Interviewer: A tryptophan on a target loop stands out at this site, with several binder residues gathered around it. The target is the sulfur carrier subunit of molybdopterin synthase from Eubacteriales, and the binder is a 120-residue nanobody.

The target sequence is: MVGLMEKLNITVNLLGYLMWCPTGRGKEHRLEVDKGAKIADVLNKLNVPPEQIHVILKNGKNVDKNTALSEGDIITVSPVVAGG

The starting nanobody is: QLQLVESGGGLVQPGGSLRLSCAASGFTVGNYPMAWVRQPHGKGLEYIATIYPHSSYTYYSDSVKGRFTISRDNAKNTLYLQMNSLKPEDTAMYYCARLDSYDDEPKEYKGQGTQVTVSS

Structure prediction before any mutation:
Amino acid sequence: MVGLMEKLNITVNLLGYLMWCPTGRGKEHRLEVDKGAKIADVLNKLNVPPEQIHVILKNGKNVDKNTALSEGDIITVSPVVAGG
Amino acid sequence: QLQLVESGGGLVQPGGSLRLSCAASGFTVGNYPMAWVRQPHGKGLEYIATIYPHSSYTYYSDSVKGRFTISRDNAKNTLYLQMNSLKPEDTAMYYCARLDSYDDEPKEYKGQGTQVTVSS
């Protein structure tokens, strides 16, 4: 089913040291994903270290990784940081 | 002052092993992503192993996966790279790096490096 499926265009912003994800460098990642994809699928594709994720925002709103994606979504991921 | 000092390099035969060390000062290695980066003579940098802060999560490039192991000892503030099944293609200068960000841009701090030469 995948080869002819509709795609979603999203943006993932990796903050702090998460911009050192193994797949790419930098803050902003523009991606095409299959319709029905969740945030977790995208973070896995980027090899974002899962134990280092503190907060996930979808269009500015706090969500969890099992949240579904929609066309034009802007996902922002903040890292776990040392105390304070 | 932030300082990274690599050691443990040398000449080794193909199939051999080496253990590299990186002594850090001026910061705690467990609080930052730390990496080993190598540069073969006359070529670009290759990020080969990364260990992430506050956990044991690690990443390896395909070129070294299964053969090299990154680790750290927080009590000694030291990062390690265990290198097994060495190949001539592993010949390079090896750098320890602290990975950081500043003003939304990646920044890194590397030591002076230690040479590894794999030759028969």

How do the two meet?

Designer: That tryptophan is Trp20, and the site also takes in the target's Tyr17, Met19, Lys27, Pro49 to Gln52 and Val80 to Ala82. Numbering runs sequentially along each chain and follows no antibody scheme. Every structure here is predicted, and every effect on binding is computed from it rather than measured. Each variant is built on and compared with the reference, meaning the best design so far.

Interviewer: Take p.Tyr52Phe. The binder's Tyr52 lies against the target's Pro49 and Gln52 and hydrogen-bonds to the backbone of Trp20. What happens without the hydroxyl?

Designer: The substitution is predicted to be neutral, so the starting design remains the reference. Phe52 loses the hydrogen bond, keeps the packing and adds the target's Tyr17 and Cys21. The loss and the gains may cancel.

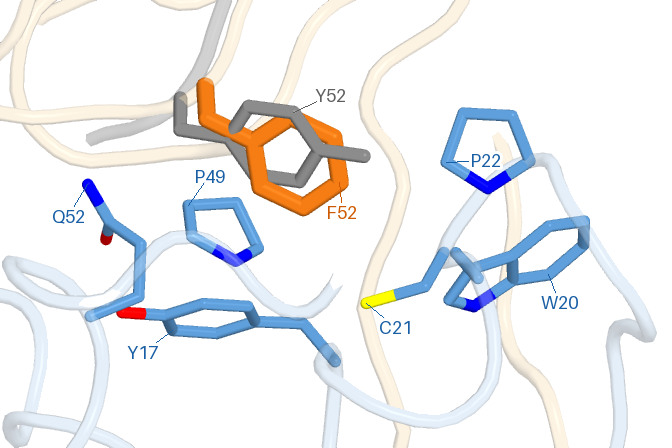
The p.Tyr52Phe substitution, with the old side chain gray, the new one orange, and target residues including Tyr17, Trp20 and Gln52 blue. Throughout, dashed lines are the polar contacts of just the one model drawn; the description keeps to bonds found in a majority of the models.

Interviewer: The binder's His54 touches only the target's Ala82. How does p.His54Tyr fare?

Designer: It is superior by the score and becomes the reference. Tyr54 covers the target's Val80, Val81 and Ala82 and hydrogen-bonds to the backbone of Val81. The larger ring probably suits this nonpolar stretch better.

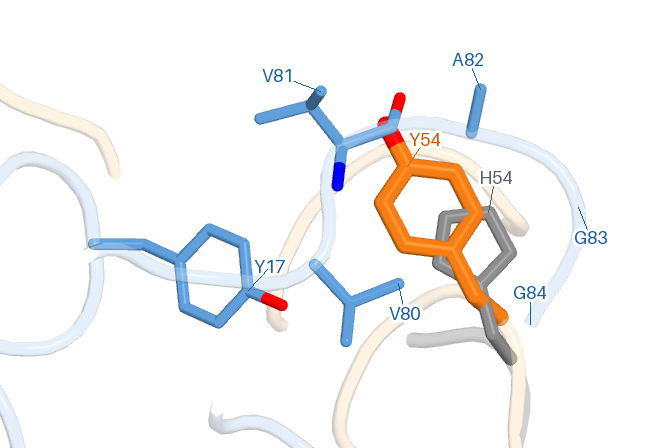
Binder p.His54Tyr beside target Tyr17, Val80, Val81 and Ala82.

Interviewer: What about p.Pro106Trp, where the proline rests on the target's Met19 and Trp20?

Designer: The calculation disfavors it. Trp106 touches the target's Trp20 and Arg25 but leaves Met19. The binder's Glu108 also comes off Trp20, and its Tyr54 loses the hydrogen bond. A broad, rigid ring may fit poorly here.

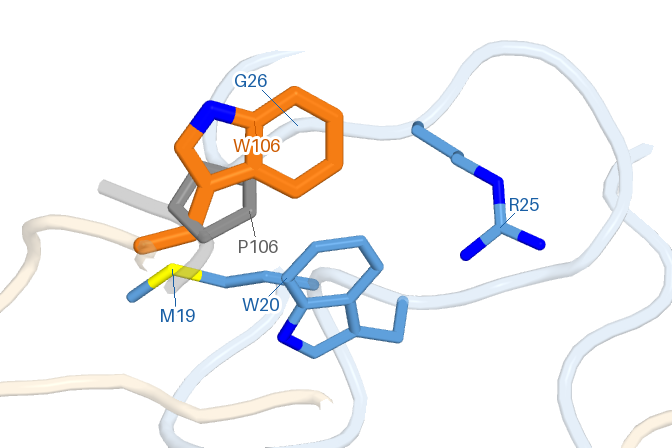
Binder p.Pro106Trp with target Met19, Trp20, Arg25 and Gly26.

Interviewer: And p.Pro106Leu, replacing the same proline on Met19 and Trp20?

Designer: This one is predicted to be beneficial, and Leu106 joins Tyr54 in the reference. It keeps both contacts and reaches the target's Arg25. The binder's Ser101 trades its Met19 contact for hydrogen bonds to the target backbone at Gly16 and Tyr17, while Tyr54 loses its bond to Val81. Leucine's flexible, nonpolar chain plausibly follows this surface well.

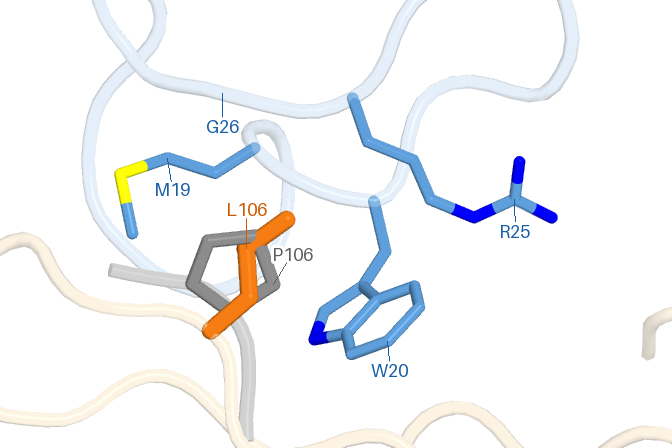
Binder p.Pro106Leu with target Met19, Trp20, Arg25 and Gly26.

Interviewer: Consider p.Pro33Gly + p.Asp104Arg. The proline sits against the target's Tyr17, and the aspartate forms a salt bridge with its Lys27.

Designer: The pair is far inferior by the score. The nanobody cannot be placed reliably, so there are no new contacts to interpret. Glycine removes a packing surface and arginine would bring positive charge near a lysine; either or both could be responsible.

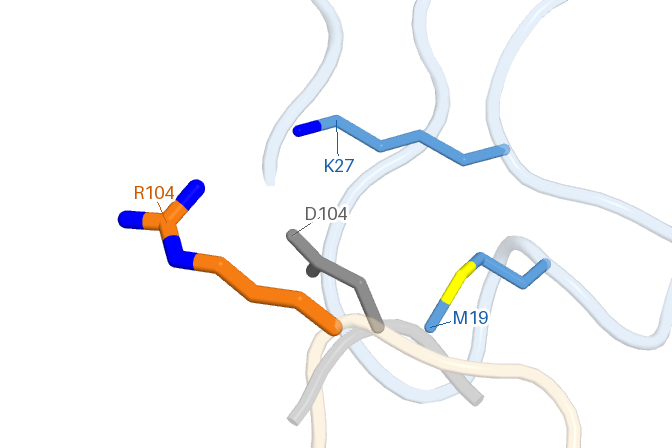
Binder p.Asp104Arg near target Met19 and Lys27.

Interviewer: The binder's Asp100 hydrogen-bonds to the target's Trp20 through its own backbone. What does p.Asp100Trp do?

Designer: The score is essentially unchanged, and the reference stays. Trp100 makes the same bond, which presumably explains the tolerance, since that bond needs no particular side chain. The binder's Ser101 regains the target's Met19 and loses its bond to Tyr17.

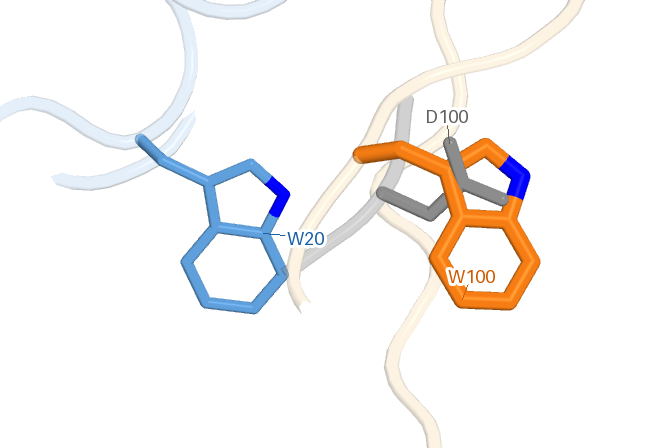
Binder p.Asp100Trp beside target Trp20.

Interviewer: How about p.Glu105Trp? The glutamate only grazes the target's Met19.

Designer: It is predicted to be strongly deleterious. Trp105 merely brushes the target's Trp20, and the binder's Asp104 stops packing against Lys27. These small changes do not explain so large a drop, though the glutamate may help shape the binder's loop.

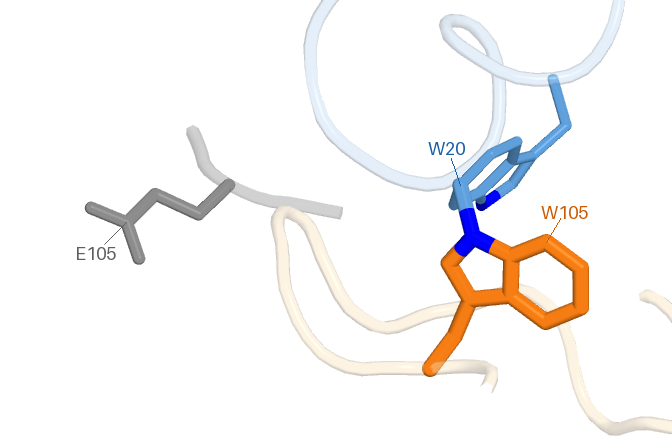
Binder p.Glu105Trp near target Trp20, with the old binder laid onto the new pose.

Interviewer: Then p.Tyr52Phe + p.Tyr54Arg. In the reference, Tyr52 meets the target's Tyr17, Pro49 and Gln52 and bonds to the Trp20 backbone. The binder's Tyr54 covers the target's Tyr17 and Val80 to Ala82.

Designer: The calculation heavily disfavors this variant. Phe52 loses the hydrogen bond and adds the target's Pro22, while Arg54 retains only Ala82. Since p.Tyr52Phe alone is neutral in the starting design, arginine is the likelier cause, putting a charge where a ring covers nonpolar surface.

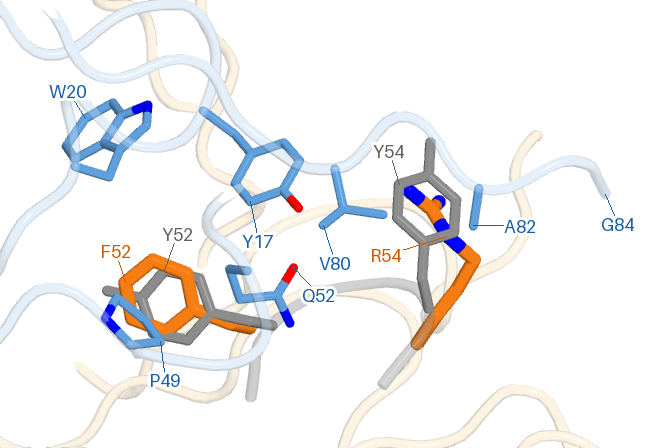
Binder p.Tyr52Phe + p.Tyr54Arg among target Tyr17, Trp20, Pro49, Gln52, Val80 and Ala82.

Interviewer: What of p.Pro53Leu + p.Leu106Phe? Pro53 touches the target's Tyr17, and its backbone bonds to Gln52. Leu106 lies on the target's Met19, Trp20 and Arg25.

Designer: By the score, it is much inferior. Leu53 adds the target's Val81 and Phe106 adds Gly26. The binder's Asn31 reaches Ala82, but its Ser55 loses a hydrogen bond to Gln52. More contacts need not mean a better fit, and this pair alone cannot show which substitution is at fault.

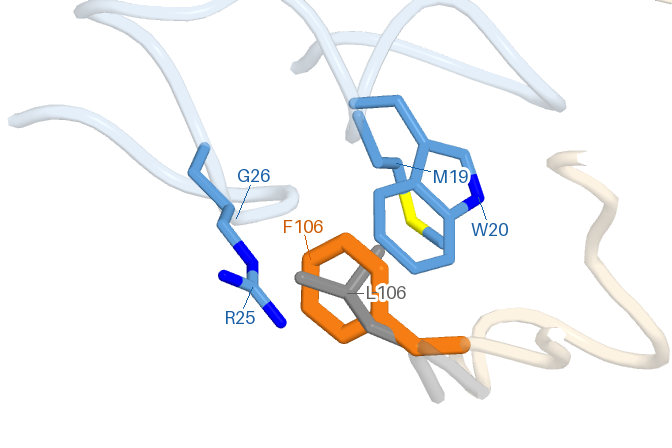
Binder p.Leu106Phe against target Met19, Trp20, Arg25 and Gly26.

Interviewer: In p.Leu106Gln, a polar side chain replaces that leucine on Met19, Trp20 and Arg25. What follows?

Designer: It is predicted to be deleterious. Gln106 still touches the target's Met19 and Trp20 and bonds to the Met19 backbone, but it loses Arg25, and the binder's Glu108 leaves Trp20. The new bond apparently does not repay the lost nonpolar packing.

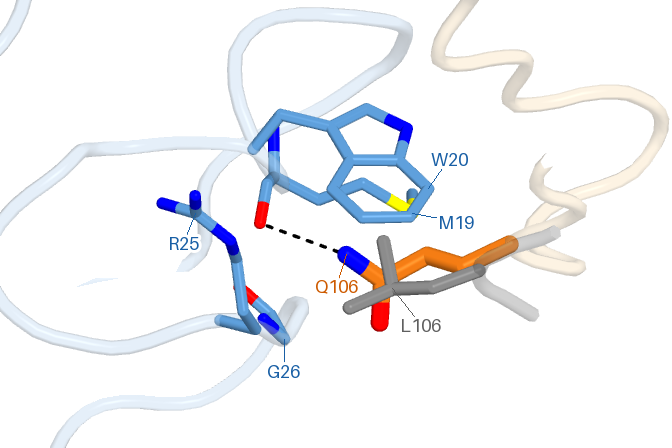
Binder p.Leu106Gln against target Met19, Trp20, Arg25 and Gly26.

Interviewer: And p.Pro53Leu by itself, at the proline contacting the target's Tyr17 and Gln52?

Designer: The calculation disfavors it, though less than when it is paired with Phe106. Leu53 keeps both contacts and adds the target's Val81, and the binder's Asn31 again meets Ala82. However, the binder's Tyr54 loses Val81 and its Ser55 loses the Gln52 bond. Proline may hold this loop in a shape that serves its neighbors.

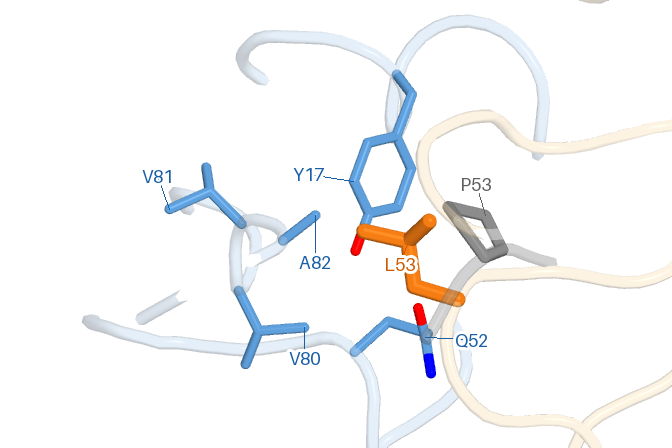
Binder p.Pro53Leu with target Tyr17, Gln52 and Val80 to Ala82.

Interviewer: The binder's Asp104 both packs against the target's Lys27 and pairs with its charge. How does p.Asp104Trp compare?

Designer: It is inferior by the score. Trp104 still lies against the lysine but cannot form the salt bridge, which suggests that the charge matters here.

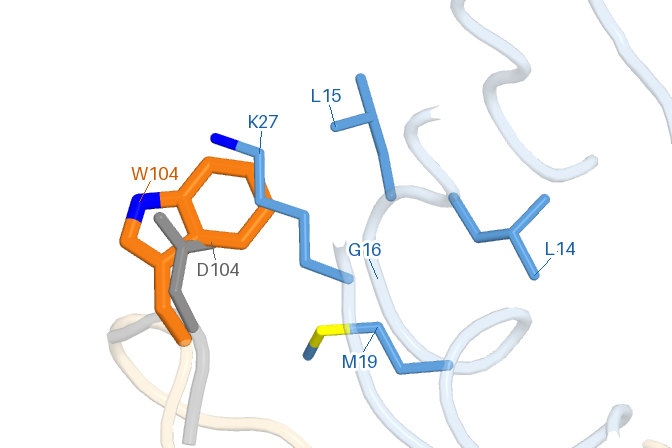
Binder p.Asp104Trp near target Leu14 to Gly16, Met19 and Lys27.

Interviewer: Take p.Tyr59Gly + p.Leu99Phe. The tyrosine contacts the target's Pro22 and Asn47, and the leucine its Trp20.

Designer: Together they are predicted to be severely deleterious, and no trustworthy arrangement of the complex emerges. Removing one ring could leave a gap, and adding another could crowd Trp20, but the effects cannot be separated.

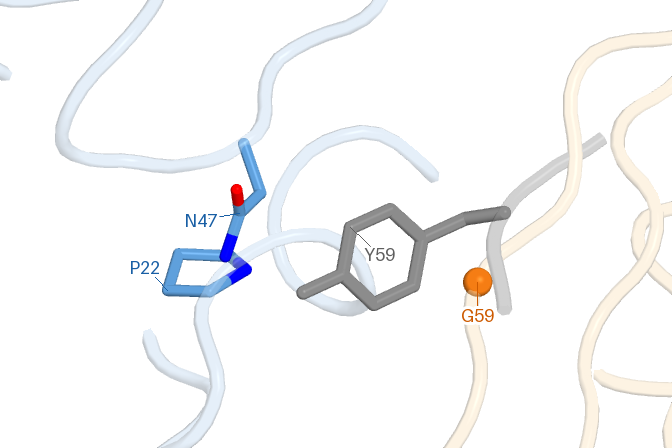
Binder p.Tyr59Gly beside target Pro22 and Asn47.

Interviewer: What about p.Pro33Val + p.Asp100Trp? The proline rests on the target's Tyr17, and the aspartate's backbone bonds to Trp20.

Designer: This variant is favored by the calculation, and both substitutions enter the reference. Val33 and Trp100 keep those same contacts, while the binder's Ser101 loses its bond to Tyr17, so the contacts do not explain the gain. Because p.Asp100Trp alone is neutral, valine probably contributes, either by itself or together with the tryptophan.

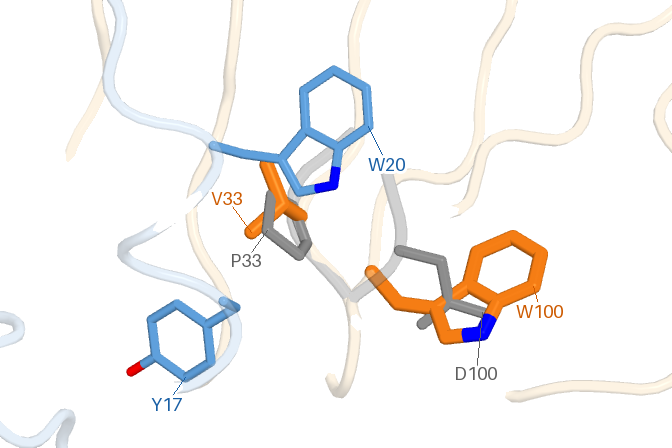
Binder p.Pro33Val + p.Asp100Trp with target Tyr17 and Trp20.

Interviewer: How does p.Leu106Phe fare alone, with the leucine still on the target's Met19, Trp20 and Arg25?

Designer: It is strongly disfavored by the calculation. Phe106 keeps Met19 and Trp20 but exchanges Arg25 for Gly26, and the binder's Tyr59 loses the target's Asn47. As with tryptophan at this position, a flat aromatic ring seems a poor match in shape.

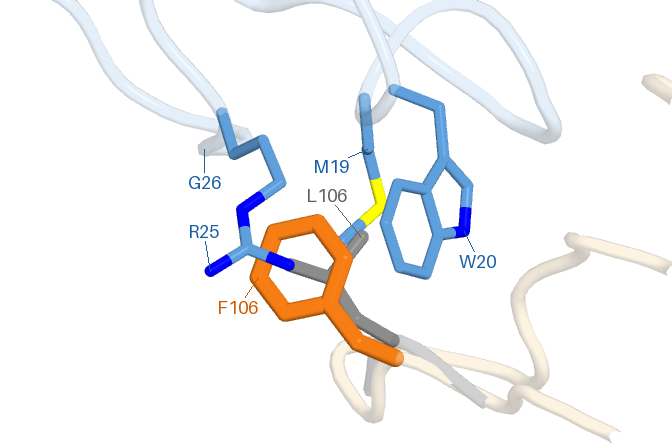
Binder p.Leu106Phe beside target Met19, Trp20, Arg25 and Gly26.

Interviewer: And p.Trp100Ile, where the binder's backbone bonds to the target's Trp20?

Designer: The score marks it as inferior. Ile100 keeps the bond, but the binder's Glu108 loses contact with Trp20. Since both aspartate and tryptophan are tolerated, size is an unlikely cause; isoleucine's branching close to the backbone may shift the loop.

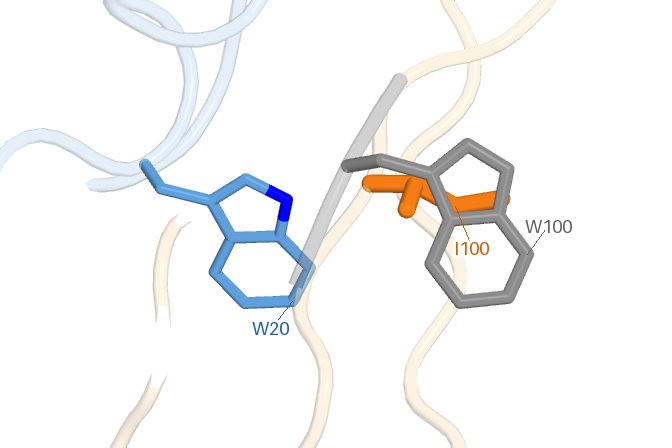
Binder p.Trp100Ile beside target Trp20.

Interviewer: Which design comes out best overall?

Designer: The one carrying p.Pro33Val + p.His54Tyr + p.Asp100Trp + p.Pro106Leu. It is far superior to the start by the score, and its interface is predicted with moderate confidence.

Its sequence is: QLQLVESGGGLVQPGGSLRLSCAASGFTVGNYVMAWVRQPHGKGLEYIATIYPYSSYTYYSDSVKGRFTISRDNAKNTLYLQMNSLKPEDTAMYYCARLWSYDDELKEYKGQGTQVTVSS

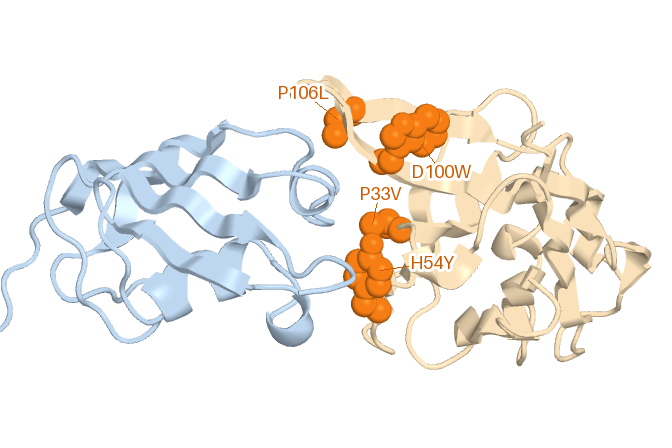
The whole final complex, with the target pale blue, the binder pale orange and the side chains that differ from the start as orange spheres.

Interviewer: So what does this target want from a binder?

Designer: The predictions favor well-fitted packing around the target's Trp20, which the binder's Tyr47, Leu99, Leu106 and Glu108 surround. At binder position 106 they prefer leucine to proline, glutamine or an aromatic ring. They favor tyrosine at 54 over the target's Val80 to Ala82, proline at 53 and valine at 33 against its Tyr17, and a negative charge at 104 facing its Lys27. Binder position 52 accepts tyrosine or phenylalanine. Position 100 bonds through its backbone and accepts aspartate or tryptophan, although the gain with Val33 is seen only alongside tryptophan.

The predictions argue against isoleucine at 100 and tryptophan at 104 or 105. On the weaker evidence of paired substitutions, they also discourage arginine at 54 or 104, glycine at 33 or 59, and phenylalanine at 99.